Nanobody edits against a LytTR-type domain from Chitinophaga caeni

A tyrosine on a target strand offered a broad ring to the nanobody, whose CDR3 also paired with the target's N-terminal strand. The target was an HTH LytTR-type domain-containing protein from Chitinophaga caeni. All structures were predicted, and every effect on binding was computed from them rather than measured.

Target sequence: MSSRISYFYRDGNNVFIRLITGDDYILNQSLDAIETRLDNRYFFRVTRYMIANHDAIIAYHPLKHGKLGLTLRPEYREPVYVSKPTARKFKQWFEV

Starting nanobody, the first incumbent: QVQLVESGGGLVQAGGSLRLSCAASGFTLSDYYNGWYRQAPGKEREFVAAIGPGDGSTYYADSVKGRFTISRDNAKNTVYLQMNSLKPEDTAVYYCAVFVFNFRRSSDVSIYWGQGTQVTVSS

Predicted complex (target, then binder):
């Protein structure tokens, strides 16, 4: 019945919900609108095009220039980075 | 108990119109994201239209823009899909869906689907 949300992401003109199962569904509501309805204990806006569940983030890795690379479950088709200005807040949120 | 019931499908000539209904019970549709999806035989289920919570922004697949209109009657707890200028390519089983973020946990989603209603467009 219920399934764990891994992340919401924008791809082109479409906004998707991706489940832990790997299933995708188009929601086509803005990520800003979705974010206002989510519990921020579980979800974080990791980049402009993605809101990720804490449970979907297997690990993060420091990169050059203060960015963080994320390892996601399920894997996203391209590398996902947390920007330098956001990295401190992300670590604080993730490492509770 | 949560239930979604589609109706309004049928056989129609190309260029014709149909109005699909999805009546919900067990929850308030305007609290959640509602959508219409369709599946033709041998194809994957594809997005048709969506309406957001509250006063609801609407969104459409490119293939139906200008022809289909999604709407919601909150008093009747029902979402509609008005389908105009129908084409044979619109032939499919149409499903309504509601994306309910888990009532007990906000990181889960429950997706409720209707059983579907057949739309057949003949040339």
């Amino acid at each position: 019945m219920s399934s764990r949300i891994s992340y919401f992401y924008r791809d082109g003109n479409n906004v998707f919900i991706r489940l832990i199962t790997g299933d995708d569904y188009i929601l086509n509501q803005s990520l800003d609108a979705i974010e206002t309805r989510l519990d921020n204990r579980y979800f974080f806006r990791v980049t402009r095009y993605m809101i990720a569940n804490h449970d979907a983030i297997i690990a993060y890795h420091p990169l050059k220039h203060g960015k963080l690379g994320l390892t996601l479950r399920p894997e996203y088709r391209e590398p996902v980075y947390v920007s330098k200005p956001t990295a401190r807040k992300f670590k604080q949120w993730f490492e509770v | 108990q949560v239930q979604l019931v589609e109706s309004g499908g049928g056989l129609v000539q190309a260029g014709g119109s149909l109005r699909l209904s999805c009546a919900a019970s067990g929850f308030t549709l305007s609290d959640y994201y509602n959508g219409w999806y369709r599946q033709a035989p041998g194809k994957e289920r594809e997005f048709v239209a969506a309406i957001g919570p509250g006063d609801g922004s609407t969104y459409y697949a490119d293939s139906v823009k200008g022809r289909f209109t999604i709407s919601r009657d909150n008093a009747k707890n029902t979402v509609y899909l008005q389908m105009n200028s129908l084409k044979p390519e619109d032939t499919a089983v149409y499903y309504c869906a509601v994306f309910v973020f888990n009532f007990r946990r906000s990181s889960d989603v429950s997706i409720y689907w209707g059983q579907g209603t057949q739309v057949t467009v003949s040339s």

Numbering ran sequentially along each chain, not by an antibody scheme. Edits were all in the binder, and each mutant was built on and compared with the incumbent, the best design so far.

Given p.Ser106Ala+p.Ser107Asn in CDR3, the model expected greatly diminished binding. Ser106 had only grazed target Tyr42 and Phe43, whereas Ser107 had rested against both and hydrogen-bonded to target Arg4 and the Ile5 backbone. The mutant had no reliable pose, and neither edit could be blamed alone.

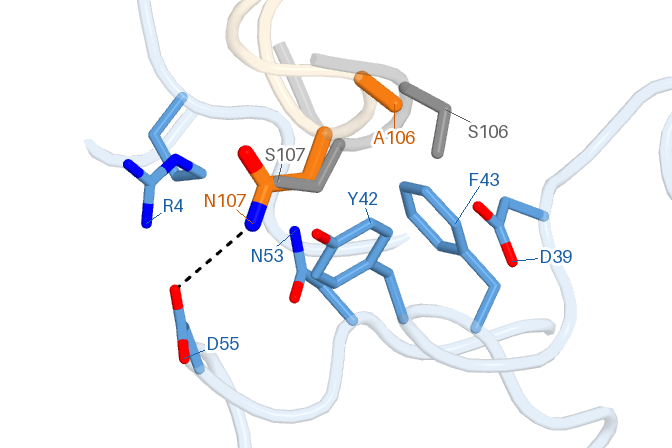
The p.Ser106Ala+p.Ser107Asn site near target Arg4, Tyr42 and Phe43, with old side chains gray, new ones orange and target residues blue. Dashes in these pictures mark polar contacts in a single prediction; only those that persist from model to model count as bonds in the text.

The mutant p.Tyr33Arg+p.Ile111Leu was classed as sharply reducing predicted affinity. Tyr33 in CDR1 had lain against target Leu27 and Gln29, and Ile111 in CDR3 against target Tyr25. A charged arginine may have suited Leu27 poorly, but the complex was too uncertain to show it.

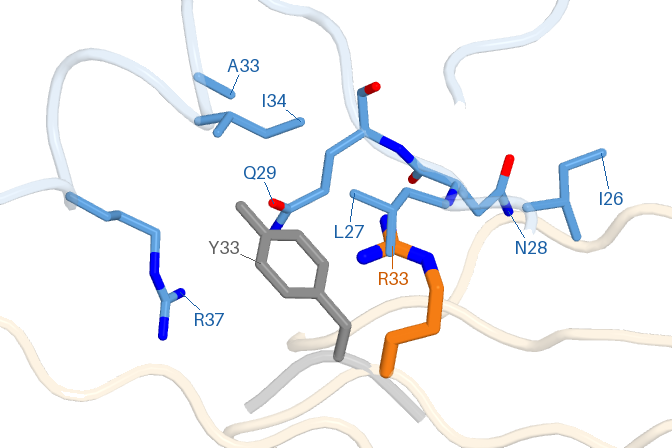
The p.Tyr33Arg edit near target Leu27 and Gln29.

When CDR2 was altered by p.Tyr59Trp, the modelled grip loosened. Tyrosine had touched target Asn28 and Gln29 and hydrogen-bonded to the Asn28 backbone. Tryptophan met Ile26 and Asn28 without that bond, a loss that perhaps outweighed a new backbone bond between binder Ile111 and target Met1.

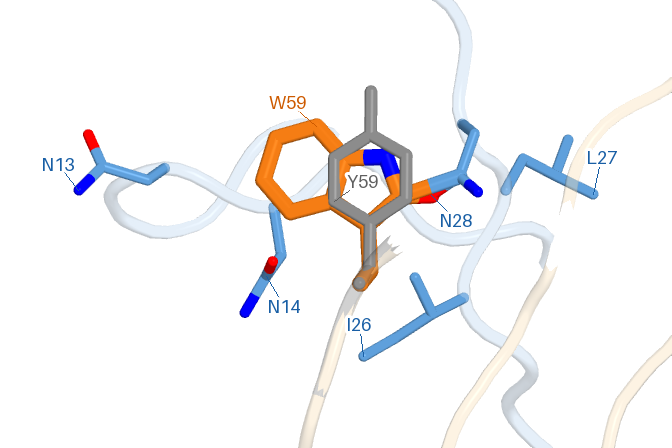
The p.Tyr59Trp edit near target Ile26 and Asn28, with the old binder overlaid on the new pose.

For p.Asp31Asn+p.Ile51Val, the computed verdict was roughly neutral. In CDR1, residue 31 went from a backbone hydrogen bond with target Arg37 to a faint touch. In CDR2, residue 51 lost its marginal contact with target Gln29. Both seemed peripheral, and the incumbent stayed.

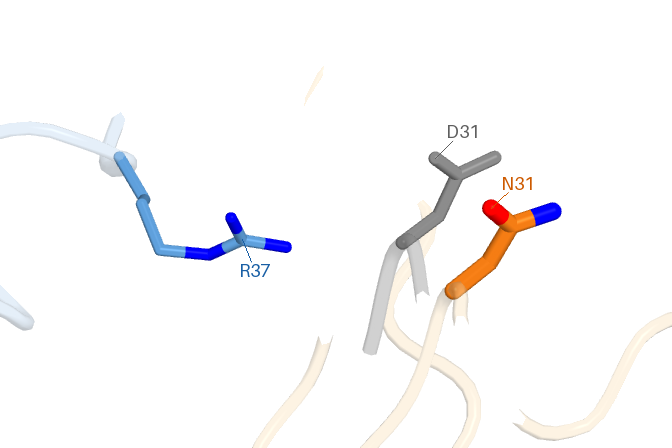
The p.Asp31Asn edit near target Arg37.

On its own, p.Ile111Leu was predicted to leave the binder holding less tightly. Leucine still met target Tyr25 and gained a backbone bond to Met1, but binder Ser107 lost its bond to target Arg4. Isoleucine branches next to the backbone, which favors an extended strand, and may have held CDR3 in better register.

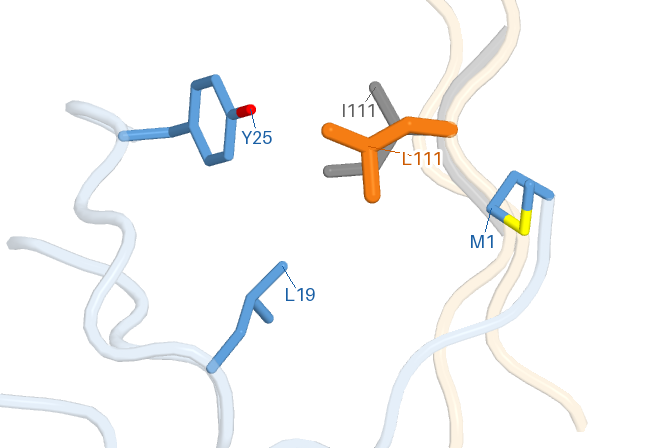
The p.Ile111Leu edit near target Met1 and Tyr25.

With p.Phe101Leu in CDR3, expected binding was essentially unaltered. The ring had sat against target Ile5 and Phe8, while leucine merely brushed Ile5, Ile17 and Leu38. Binder Ile111 gained the Met1 bond and binder Tyr59 left target Gln29. The ring appeared dispensable, but the edit was not kept.

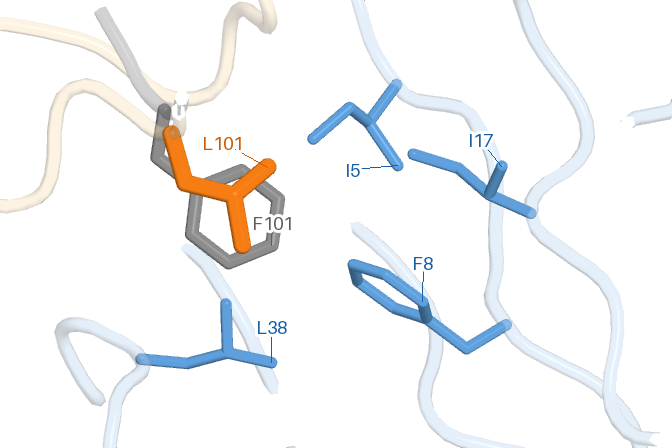
The p.Phe101Leu edit near target Ile5, Phe8, Ile17 and Leu38.

The CDR3 mutant p.Asp108Trp was predicted to be strongly affinity-reducing. Aspartate had contacted target Ser3 and formed a salt bridge with Arg4. No dependable pose remained, plausibly because a bulky, neutral ring could not replace that charge pair.

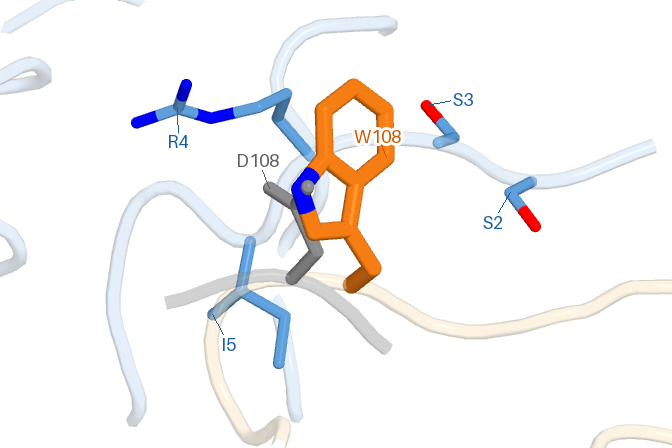
The p.Asp108Trp edit near target Ser3 and Arg4.

Altering the binder by p.Tyr59Thr+p.Ile111Trp loosened its predicted hold. The edits replaced the side chains that had bonded to target Asn28 and leaned on target Tyr25. The model could not place the mutant confidently, leaving the cause open.

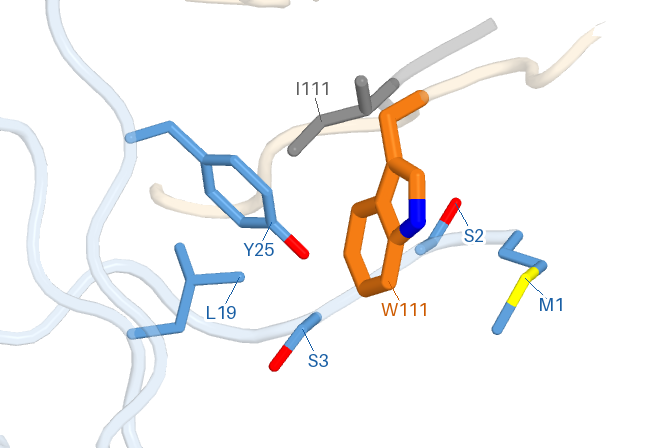
The p.Ile111Trp edit near target Met1, Leu19 and Tyr25.

The verdict on p.Tyr33Gln+p.Ser107Thr was stabilizing for modelled binding, and this mutant became the incumbent. Gln33 still touched target Leu27 and now hydrogen-bonded to the backbone of Ile26 and Asn28, as an amide that both donates and accepts can. Thr107 kept serine's contacts and added packing and a hydrogen bond with target Asn53. Binder Ser57 gained bonds to target Asn28, and binder Tyr59 bonded to target Asn14 while leaving Gln29. Binder Tyr37 lost its bond to target Ile26, and binder Pro53 left target Arg37. The credit could not be divided between the edits here.

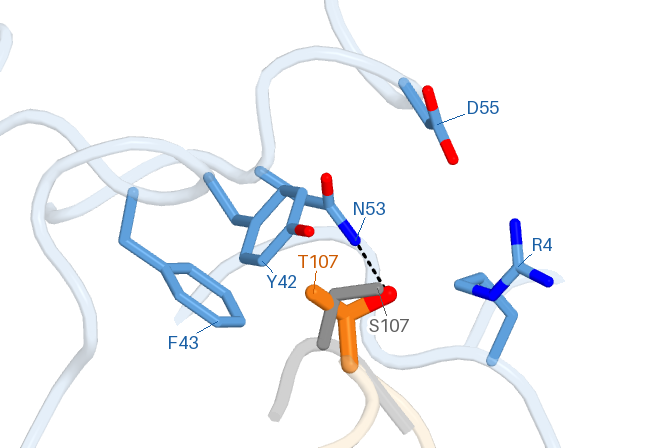
The p.Ser107Thr edit near target Arg4, Tyr42, Phe43 and Asn53.

By prediction, p.Val109Leu in CDR3 left the binder holding more tightly, and it was carried forward. Like valine, leucine paired with the target Ser3 backbone and nestled among Ile5, Ile17 and Leu19. Its extra carbon probably filled that hydrophobic patch better, and binder Ser110 gained a bond to target Ser2.

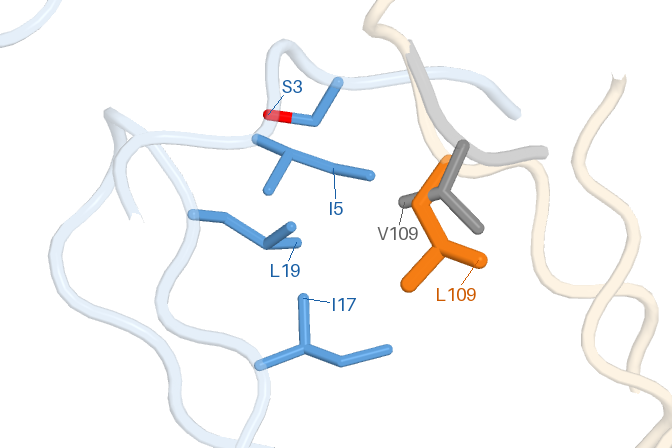
The p.Val109Leu edit near target Ser3, Ile5, Ile17 and Leu19.

Given p.Arg104His+p.Ile111Tyr, the model expected far weaker binding. CDR3 residue 104 only skimmed target Asp39 before, and Asp39 and Arg37 after. Tyr111 kept the Met1 backbone bond that this incumbent had, but left target Tyr25 for Met1 and Ser2. Binder Thr107 lost target Asn53 and binder Phe103 lost target Phe8, although binder Phe101 and Asp108 gained packing. The ring may have displaced CDR3, but its effect was not isolated.

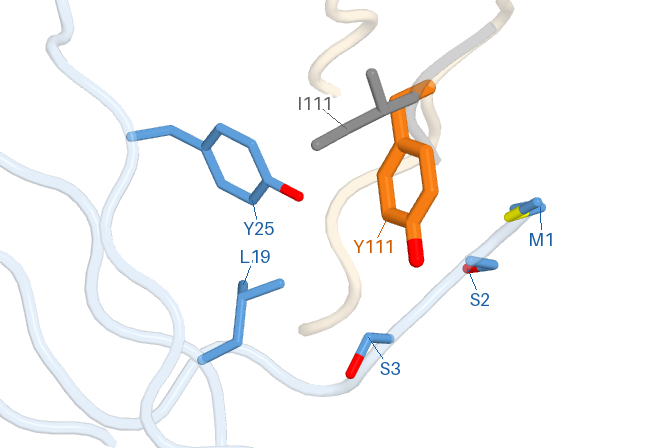
The p.Ile111Tyr edit near target Met1, Ser2 and Tyr25.

The mutant p.Ile111Pro was classed as severely reducing computed affinity. Isoleucine had packed against target Tyr25 and paired with the Met1 backbone. Proline lacks a backbone NH and likely disrupted that pairing, though no trustworthy pose emerged.

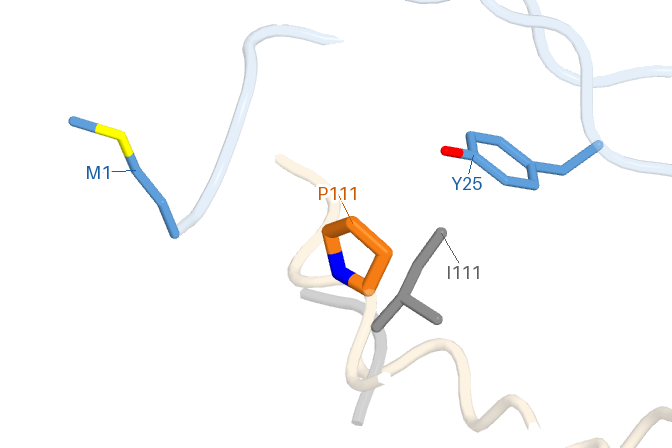
The p.Ile111Pro edit near target Met1 and Tyr25.

Altered by p.Ile111Trp alone, the binder had a much looser predicted grip. Tryptophan kept the backbone bond and spread over target Met1, Ser2, Ser3 and Leu19, but left Tyr25, which binder Leu109 now touched. Touching more residues apparently did not replace a compact fit against Tyr25.

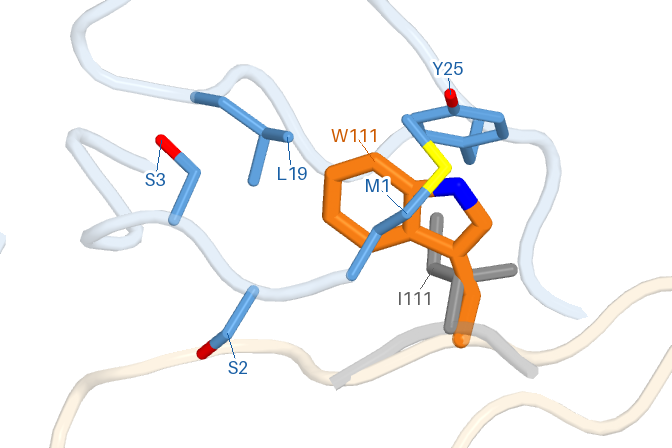
The p.Ile111Trp edit near target Met1, Ser2, Ser3, Leu19 and Tyr25.

For p.Ser57Gly in CDR2, the predicted verdict was about neutral, and the incumbent stayed. Glycine preserved the backbone hydrogen bond to target Asn28, suggesting that the serine side chain added little.

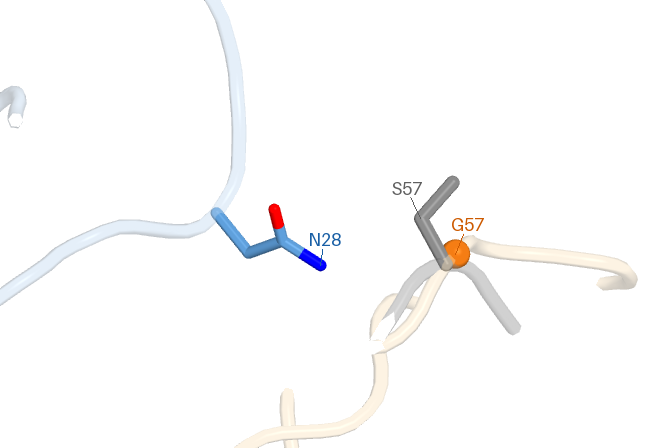
The p.Ser57Gly edit near target Asn28.

In the model, p.Thr107Leu left the binder holding less tightly. Leucine retained the backbone bond to target Ile5 and lay against Arg4, Tyr42 and Phe43, but lost the hydrogen bonds to Arg4 and Asn53. Binder Phe103 also left target Phe8. This partly polar niche seemed to need a small hydroxyl side chain.

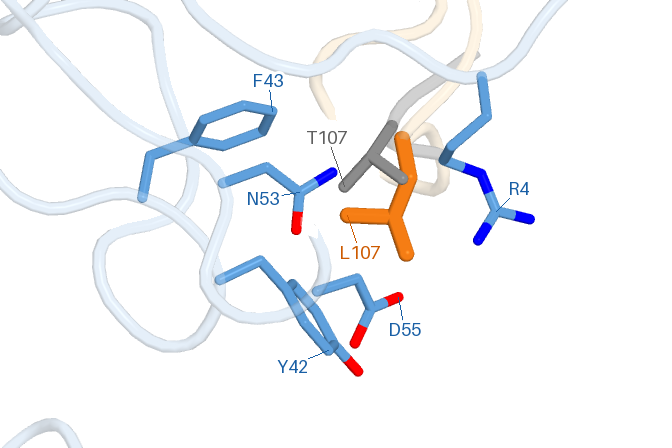
The p.Thr107Leu edit near target Arg4, Tyr42, Phe43 and Asn53.

With p.Phe101Tyr, expected binding hardly changed. Residue 101 traded its packing against target Leu27 in this incumbent for a hydrogen bond to Gln29. Binder Phe103 reached target Ile5, and binder Arg104 bonded to the target Thr36 backbone. The exchanges apparently balanced, and the edit was dropped.

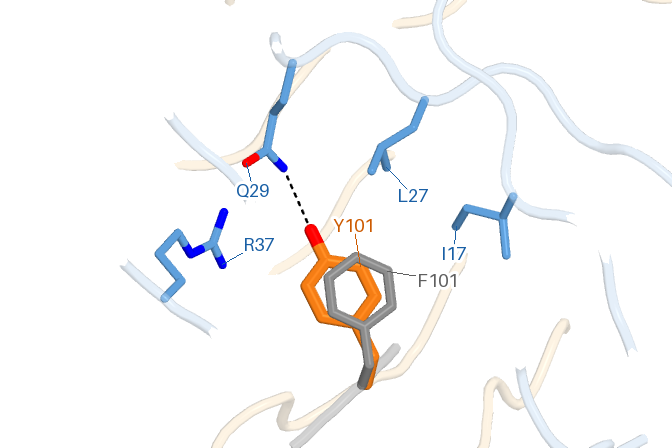
The p.Phe101Tyr edit near target Leu27 and Gln29.

The mutant p.Tyr59His was predicted to be affinity-enhancing and became the incumbent. Histidine kept the hydrogen bond to target Asn14 and the contact with Ile26, but no longer pressed against Asn14. Binder Phe101 gained target Ile5 while binder Phe103 lost target Phe8. A smaller polar ring may have fitted more easily, though the contacts did not clearly explain the gain.

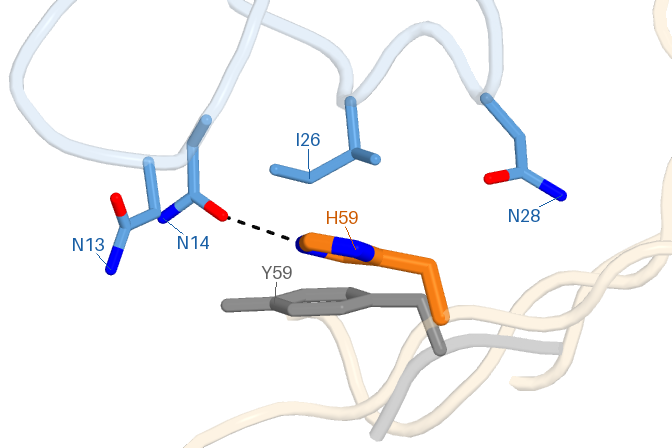
The p.Tyr59His edit near target Asn14 and Ile26.

When the binder was altered by the reversion p.Gln33Tyr, its modelled grip loosened greatly. Tyrosine lay against target Leu27, Asn28 and Gln29 but made neither of glutamine's bonds to the Ile26 and Asn28 backbone, and binder Phe101 lost target Leu27. This isolated the value of Gln33 in this background, probably as a partner for exposed backbone groups.

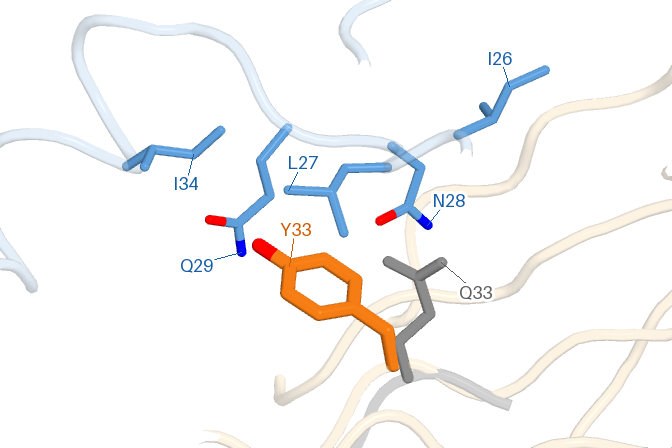
The p.Gln33Tyr edit near target Ile26, Leu27, Asn28 and Gln29.

The best design carried p.Tyr33Gln+p.Tyr59His+p.Ser107Thr+p.Val109Leu. It was predicted to bind far better than the start, with a confidently modelled interface.

Final sequence: QVQLVESGGGLVQAGGSLRLSCAASGFTLSDYQNGWYRQAPGKEREFVAAIGPGDGSTHYADSVKGRFTISRDNAKNTVYLQMNSLKPEDTAVYYCAVFVFNFRRSTDLSIYWGQGTQVTVSS

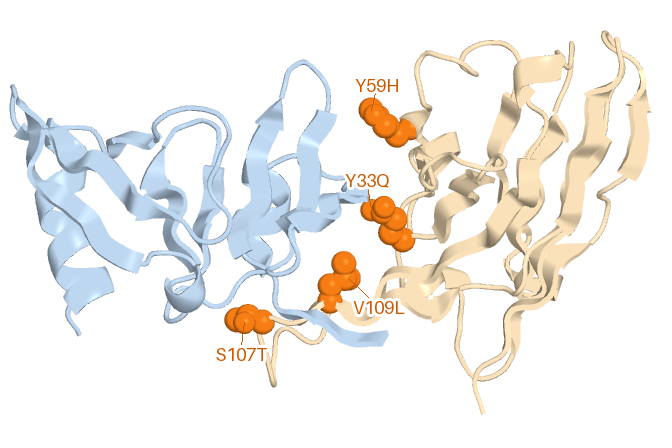
The whole final complex, with the target pale blue, the binder pale orange and side chains that differ from the start as orange spheres.

The predictions favored a CDR3 paired through binder residues 107, 109 and 111 with the backbone of target Ile5, Ser3 and Met1. Along it they favored a small hydroxyl residue at 107 for target Arg4 and Asn53, aspartate at 108 for Arg4, leucine at 109 for Ile5, Ile17 and Leu19, and isoleucine at 111 for Tyr25. Binder Tyr37, Phe99 and Trp113 also surrounded that tyrosine, although they were never varied. Outside CDR3, the model preferred glutamine at 33 for the target Ile26 and Asn28 backbone and histidine at 59 for target Asn14. Binder positions 57 and 101 tolerated the edits tried. The predictions argued against tyrosine at 33, tryptophan at 59 or 108, leucine at 107, and every tested replacement of Ile111, especially proline or a large ring.